A minibinder against a secreted protein from Sordariales

The binder covered a surface made mostly of the target's β-strands, where aromatic and aliphatic side chains lay among charged and polar ones, bordered by a loop carrying a tryptophan. The target was a secreted protein from Sordariales, and the binder was an 83-residue minibinder. All structures and binding outcomes here were predicted by computation, and none came from an assay.

Target sequence: MHLPTIVSIFALAATTAADSMASYRECAAWNVACKSHRAVWFGPDGGHLVSADTGCREGAPGIREMCVDWSMWPPRGHFYYHGQGKRCFVHKHRLELGYNWSETSGDTQLDNWDEVNCTW

Starting binder sequence: QKKRKFTLPVDPDDREDIGIAIAFVTHLLSATEVDKEIVKNILRILKKKEPHTFIKKDEDGNKKTLYVRLNEDGEIVVDMIEQ

Folding the sequences together gives this model.
């Protein structure tokens, strides 16, 4: 009789839920006179307000640095939690609310971003 | 079954905060377009302080339920259940 090696207690990535971001920007009309990109970062501790402008910042709690680059196609970014290596996220799609969703006219852009394996 | 809670401070009278709230809920629902019902109900939550439950099922039968309301501290609170 032989027994295979006991299956190691490998720490599965039990919280394999990737991080994500939802960003929001208002423009006066058709990508004209646009305000900054504001966003909510969705991490393990919940949602946190961050800037999603091109550039880098400390972002959400626990994040040492989070960088967004709207100049790439698709737009993309990367981030680091303290003590962790590089992680990446990418723009997935834009949702538009249209000009008249409220009493004030404007072009409203909602963008969804998902964590992906880094290729940059 | 997975349960998560999210909170977001919001000024119900600030257009950008309303937009962020819509983005917040839309993202949590994994919606691929903004439904007028999502916008209508977010406005009711913020303006009339009426809680609302959003339910979305995907193609595989997975169900996502968001119970959304405005608490006494002016925060949108979302209880999310994934089944």
């Amino acid at each position: 009789m032989h027994l295979p090696t006991i299956v190691s207690i490998f720490a599965l990535a039990a919280t394999t839920a990737a991080d994500s971001m939802a960003s929001y920007r208002e423009c006066a009309a058709w990508n004209v006179a646009c305000k900054s990109h504001r966003a909510v970062w969705f991490g393990p501790d919940g949602g946190h307000l961050v800037s999603a402008d091109t550039g880098c910042r400390e972002g959400a709690p626990g994040i040492r640095e989070m960088c967004v680059d709207w100049s790439m196609w698709p737009p993309r970014g990367h981030f680091y939690y303290h003590g962790q290596g590089k992680r990446c996220f990418v723009h997935k799609h834009r949702l538009e609310l249209g000009y008249n969703w409220s009493e004030t006219s404007g072009d409203t852009q909602l963008d969804n971003w998902d964590e992906v394996n880094c290729t940059w | 079954q997975k349960k998560r809670k999210f909170t977001l401070p919001v000024d119900p009278d600030d257009r950008e905060d309303i937009g962020i709230a819509i983005a917040f809920v839309t993202h949590l629902l994994s919606a691929t377009e903004v439904d007028k019902e999502i916008v209508k109900n977010i406005l009711r939550i913020l303006k009339k302080k009426e809680p609302h439950t959003f339910i979305k099922k995907d193609e595989d039968g997975n169900k996502k339920t968001l119970y959304v309301r405005l608490n006494e501290d002016g925060e949108i609170v979302v209880d999310m259940i994934e089944q």

In the starting model, the binder's first strand laid F6 and L8 against target V40, F42, G46 and L49. Its first helix ran from R15, E16 and D17, among target E26, K35 and R38, to H27 and L28, beside target F42. Each candidate was made from the reference, the best design up to that point, and compared with it.

1. H27F brought a large predicted loss and was dropped. Binder H27 had hydrogen-bonded to target S20 and N112 while resting against A22, F42 and N112. Phenylalanine kept a ring but lacked the nitrogens for those bonds, which probably mattered at this partly polar site. The mutant could not be placed reliably on the target, so its contacts were unknown.

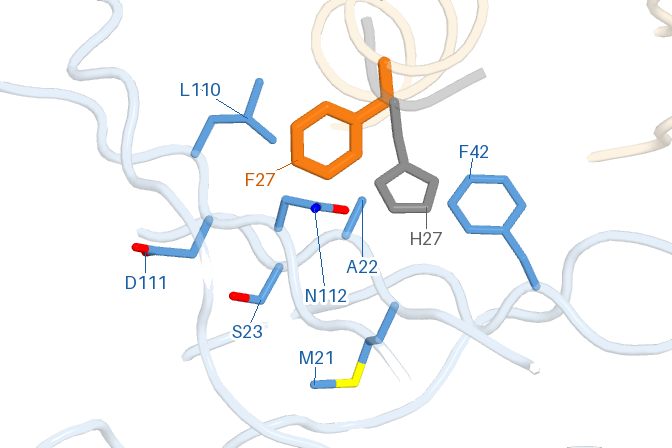
H27F beside target A22, F42 and N112, with the old side chain in gray, the new one in orange and target residues in blue. Dashes in these pictures mark polar contacts in a single prediction; a bond that most other predictions lack is treated as absent in the text.

2. With A23S, computed binding went down, and alanine stayed. Both side chains reached from the first helix to target L110. The contact persisted, but a hydroxyl was presumably a poorer neighbour for leucine than a plain methyl group.

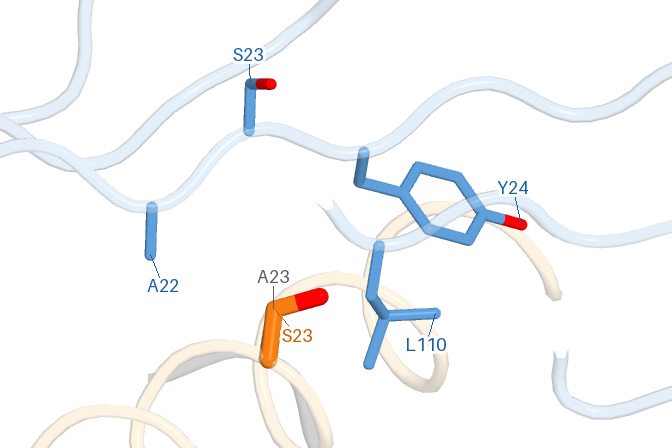
A23S with target A22, S23, Y24 and L110.

3. F6I/L8W was predicted to be damaging and was not kept. On the first strand, binder I6 still met target F42 but no longer G46, while W8 kept target V40 and exchanged L49 for F42 and G47. Binder H27 also lost touch with target F42. The bulky tryptophan may have disturbed the fit around that ring, though the mutations were not tested apart.

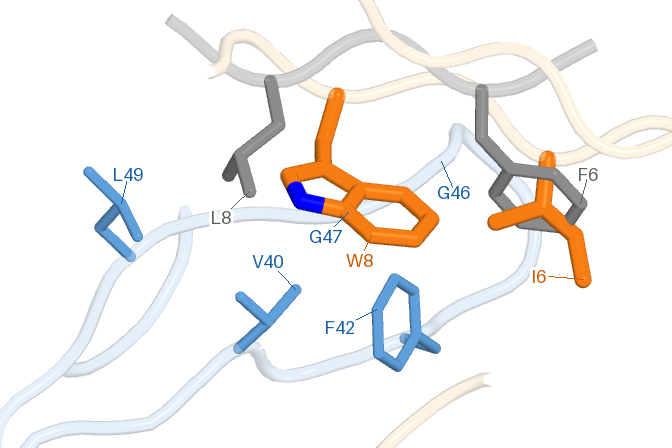
F6I/L8W with target V40, F42, G46, G47 and L49.

4. F6Y/I20L/A31L gave a predicted gain and became the reference. In the first helix, binder I20 had touched target Y24 and R38, whereas L20 lay along R38, A39, V40 and L49. Binder Y6 kept the contacts with target F42 and G46, and loop residue 31 still only grazed target L95 and N112. Binder R4 lost its hydrogen bond to the backbone of target G43, and binder A23 left target L110. A better fit of leucine against the strands was plausible, but no single mutation could be credited.

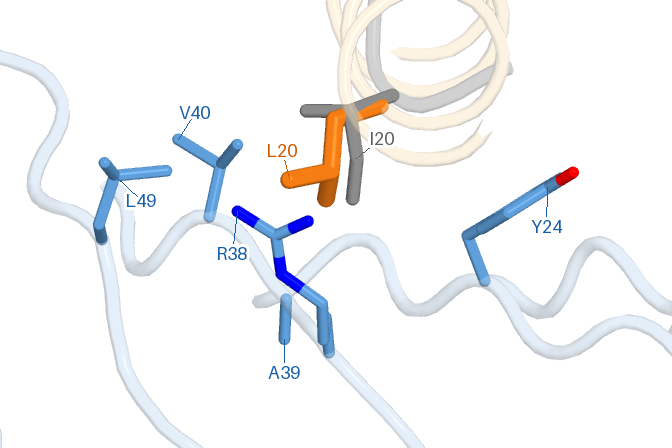
I20L with target Y24, R38, A39, V40 and L49.

5. F24A was predicted to be advantageous and was carried forward. Binder F24 had pressed from the first helix against target V40 and F42, while alanine scarcely reached A22 and F42. Binder H27 now also nestled against target S20 and M21, and binder L8 moved from target L49 to G47. Removing the ring may have let the helix settle more closely around its histidine.

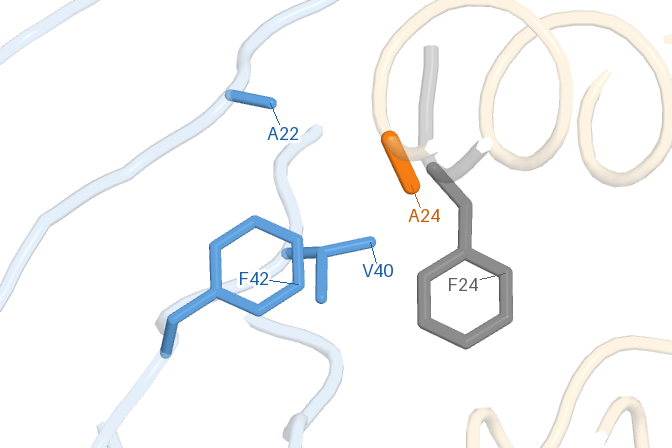
F24A with target A22, V40 and F42.

6. Computed binding fell with R4K/V10A/R15K, leaving the reference in place. Binder positions 4 and 10 made no lasting target contact before or after. In the first helix, K15 kept arginine's salt bridge to target E26 and its contact with W101, and bonded to the T104 backbone, but lost the hydrogen bond to S102. That may have contributed, although indirect effects of the other mutations could not be excluded.

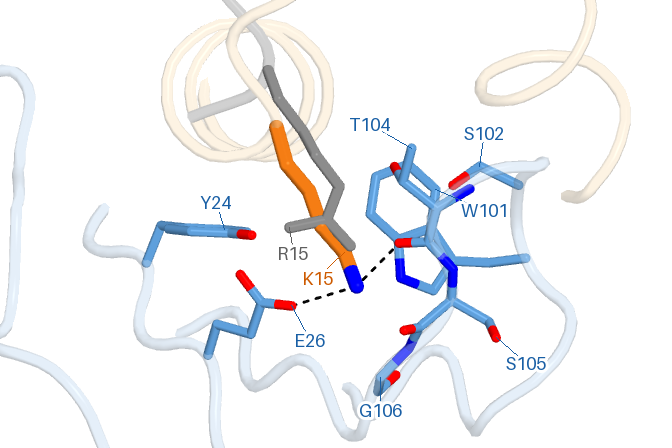
R15K with target E26, W101, S102, T104 and S105.

7. T7V left computed binding about level and was not adopted. Threonine and valine, similar in shape, each only brushed target G47 from the first strand, so the hydroxyl appeared to add little.

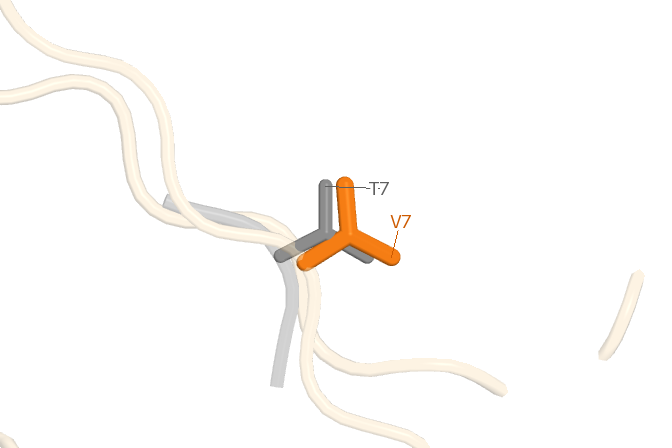
T7V, with no target residue near enough to be drawn.

8. I76M was predicted to be tolerated, with no gain to carry forward. The position lay on the binder's fourth strand, where neither hydrophobic side chain steadily engaged the target.

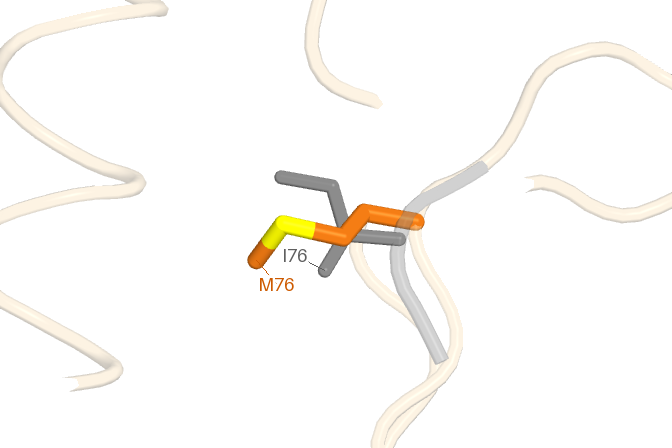
I76M, with no target residue within drawing distance.

9. T7A/L20H sent computed binding sharply down and was discarded. Binder residue 7 remained at the fringe of target G47. Binder H20 kept leucine's contacts with target R38 and A39 and added Y24, V40 and L49, so touching more of the target was no guarantee of improvement. A polar ring may have been costly to bury beside valine and leucine, although T7A could also have weakened the binder's strand.

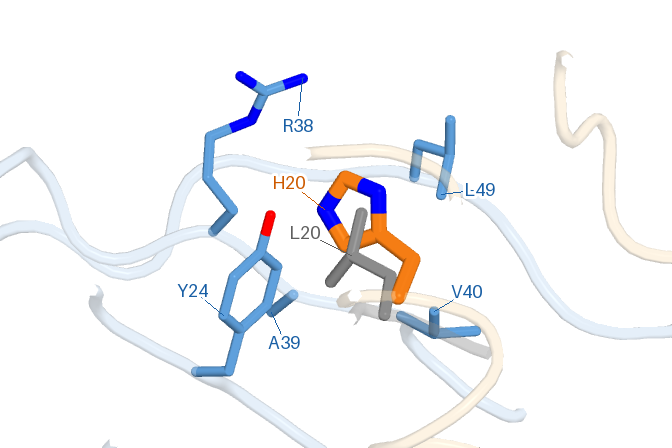
L20H with target Y24, R38, A39, V40 and L49.

10. L31V made no appreciable difference to predicted binding, and leucine was retained. Either side chain only skimmed target L95 and N112 from the loop after the first helix, consistent with a peripheral position.

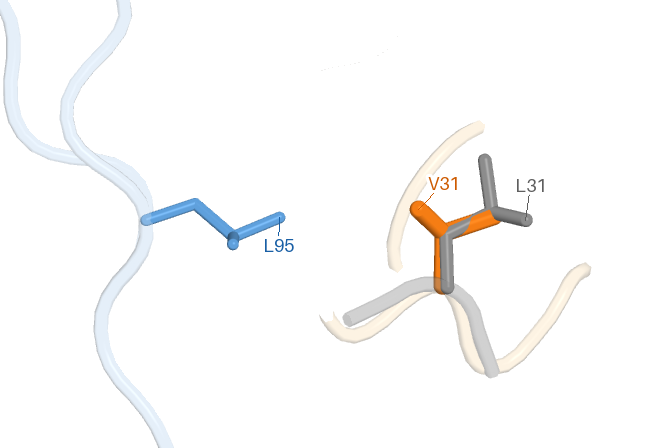
L31V beside target L95.

11. R15S/E16W produced a predicted loss and was set aside. The short binder S15 gave up arginine's salt bridge to target E26, its contact with W101 and its hydrogen bonds to S102 and T104. Binder W16 lay against target Y24, K35 and R38, but could not replace glutamate's salt bridges to K35 and R38. Either loss of polar pairing could have explained the result.

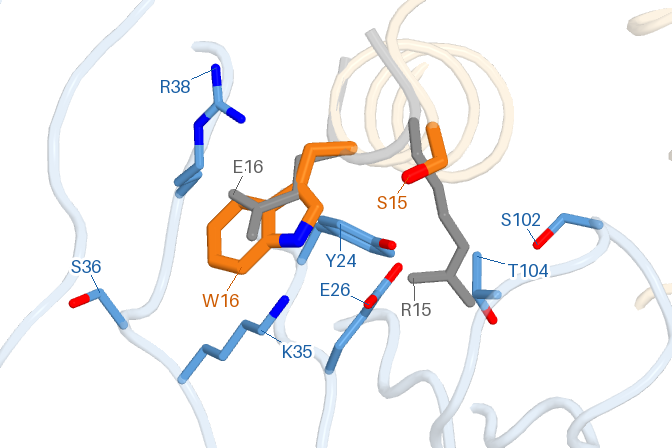
R15S/E16W with target Y24, E26, K35, R38, S102 and T104.

12. L8R was predicted to be severely damaging and was rejected. Binder L8 had rested on target G47, and in earlier models on V40 and L49. No dependable arrangement of the complex emerged with arginine. A long, charged side chain was probably ill suited to this nonpolar patch, but there were no new contacts to confirm it.

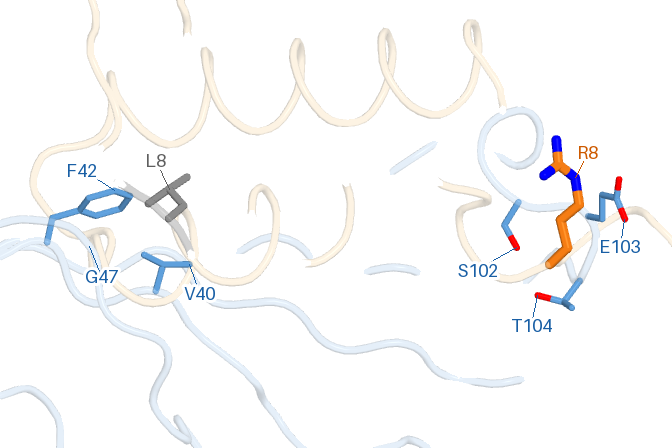
L8R laid onto the earlier design's pose, with target V40, F42, G47, S102, E103 and T104.

13. With V10L/R15N, computed binding went up, and this candidate became the reference. Binder L10 reached from its loop to target L49, where valine had made no steady contact. Binder N15 kept the contact with target W101 and the hydrogen bonds to S102 and T104, shedding both the salt bridge to E26 and the closeness to positively charged K35. Binder L20 also gained target Y24. Added hydrophobic contact, relief of charge repulsion or both may have helped.

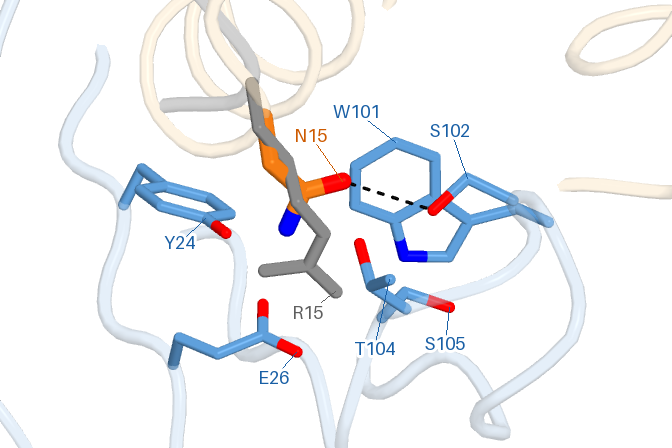
R15N with target E26, W101, S102 and T104.

14. L20A lowered computed binding, so leucine stayed. Alanine kept target Y24 but no longer reached R38 or A39, and binder N15 lost target W101 and S102. New contacts nearby, including binder A24 with target F42, evidently did not compensate. The position seemed to need a larger nonpolar side chain to span the gap to the strands.

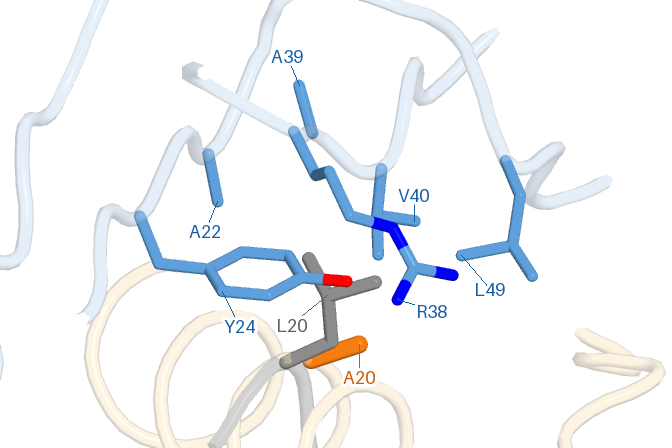
L20A with target Y24, R38, A39, V40 and L49.

15. T32M/K36P/N41R was predicted to be roughly neutral and was not taken up. In the loop, binder M32 preserved the backbone hydrogen bond to target H93 and also leaned against that residue. Binder positions 36 and 41, in the second helix, stayed clear of the interface. Binder P9 gained target L49, while binder N15 lost target W101 and S102 and binder T26 lost target L110, so the changes may have cancelled.

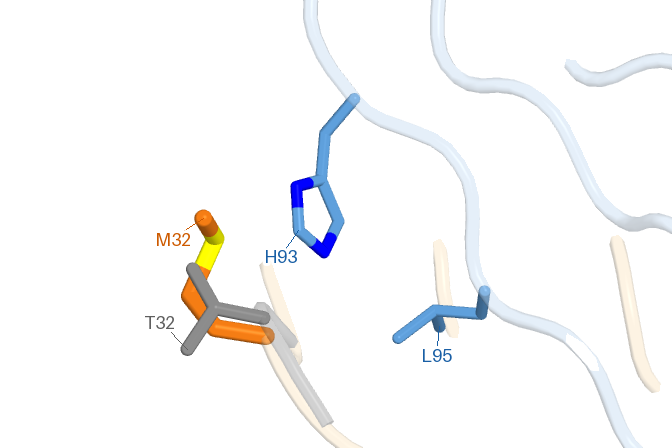
T32M with target H93 and L95.

16. K36P/V39Q led to a predicted loss, and the reference stood. Both new residues in the second helix touched target Y99, and Q39 hydrogen-bonded to its backbone. Previously, binder K36 had made no steady contact and V39 had only grazed target L97 and W101. However, binder N15 lost its bonds to target S102 and T104, and binder T26 left target L110. The new contacts may have come at the expense of the first helix's fit.

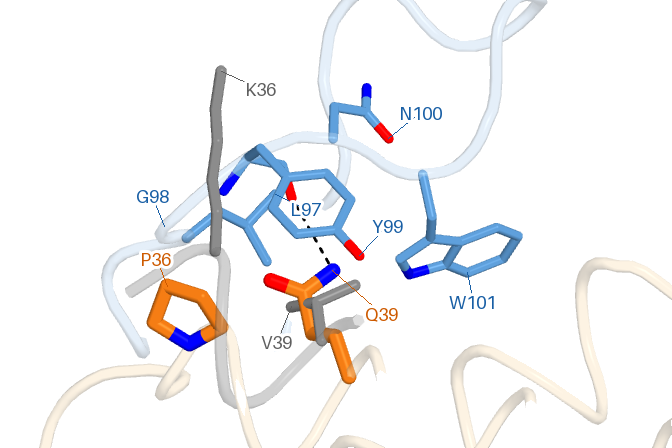
K36P/V39Q with target L97, Y99 and W101.

17. For T32M/K36P/V39Q, the predicted loss was large, and none of the mutations was kept. Binder residue 32 lost its backbone bond to target H93, P36 stayed off the interface, and Q39 lay only loosely by target L95 and L97. Binder N15 lost target W101 and T104, and binder E16 traded its salt bridge with target R38 for a backbone hydrogen bond. Since T32M and K36P had been tolerated in candidate 15, V39Q or its combination with them was suspect.

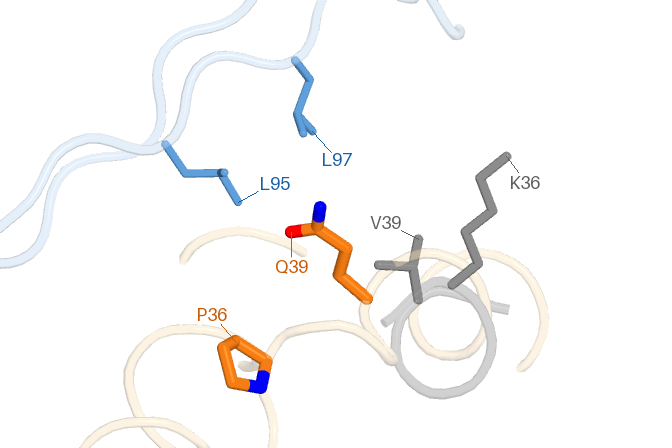
K36P/V39Q with target L95 and L97, the old binder laid onto the new pose.

18. I45T left computed binding essentially unchanged and was not retained. Neither side chain made lasting contact with the target from the second helix. Among other shifts, binder N15 lost target W101 and S102 while keeping T104, which suggested that some contacts with this loop could come and go at little cost.

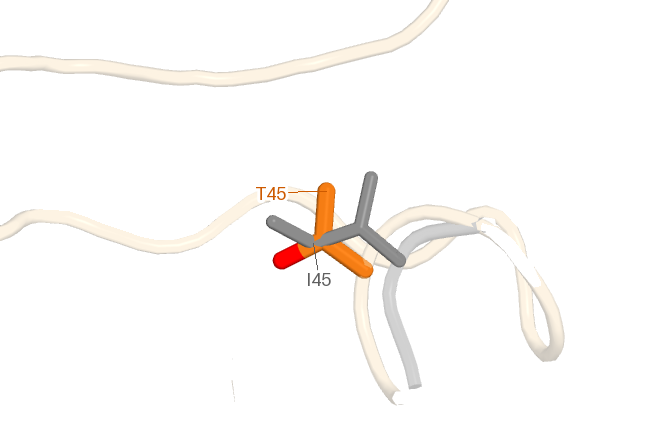
I45T, with no target residue close enough to show.

19. T7V/K36P/V39Q was predicted to be damaging and did not replace the reference. Binder V7 still only brushed target G47, P36 made no steady contact, and Q39 touched target Y99. Binder N15 again lost its bonds to target S102 and T104. Every candidate containing V39Q had lost both that T104 bond and computed binding, although the mutation was never tested alone.

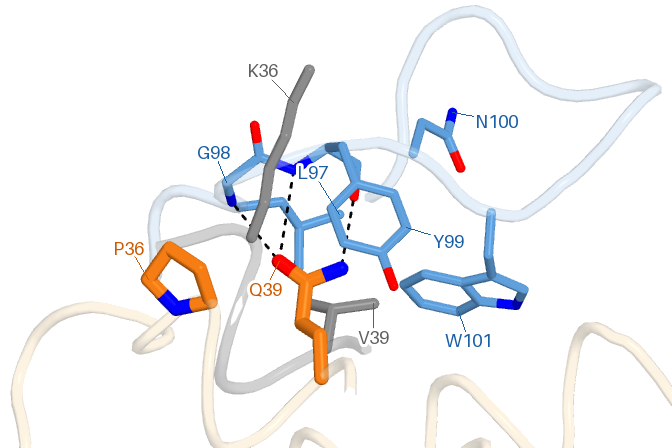
K36P/V39Q with target L97, G98, Y99, N100 and W101.

The best design overall was candidate 13, which carried F6Y/V10L/R15N/I20L/F24A/A31L. It showed a large predicted gain over the start, and its interface was modelled with confidence.

Final binder sequence: QKKRKYTLPLDPDDNEDIGLAIAAVTHLLSLTEVDKEIVKNILRILKKKEPHTFIKKDEDGNKKTLYVRLNEDGEIVVDMIEQ

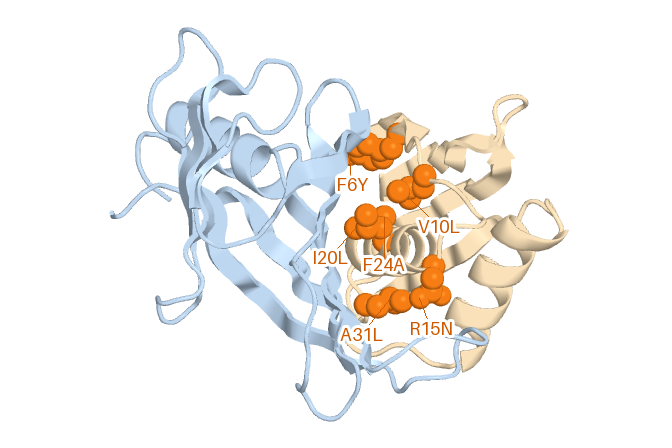
The whole final complex, with the target in pale blue, the binder in pale orange and the side chains that differ from the start as orange spheres.

The predictions favored a binder whose first helix matched the target's alternating polar and hydrophobic patches. Histidine suited binder position 27, bonding to target S20 and N112 beside F42. Alanine was preferred to serine at binder position 23 and to phenylalanine at 24, while leucine at 20 covered target Y24, R38 and A39. At the helix's beginning, the best design used a neutral hydrogen-bonding residue, N15, against target S102 and T104, and acidic E16 and D17 against the basic patch of target K35 and R38. Binder I18 and I22 met target W101, and binder L28 met target F42, though these three and D17 were never varied.

Beside the helix, the favored design had an aromatic residue at binder position 6 and leucines at 8 and 10, covering target F42, G46, G47 and L49. Conservative changes at binder positions 7 and 31, and the mutations at 45 and 76, made little difference. The predictions argued most directly against phenylalanine at binder position 27, arginine at 8, serine at 23 and alanine at 20. On the weaker evidence of combined mutations, they also disfavored histidine at 20, tryptophan at 8 or 16, and glutamine at 39, even where these made new contacts with the target.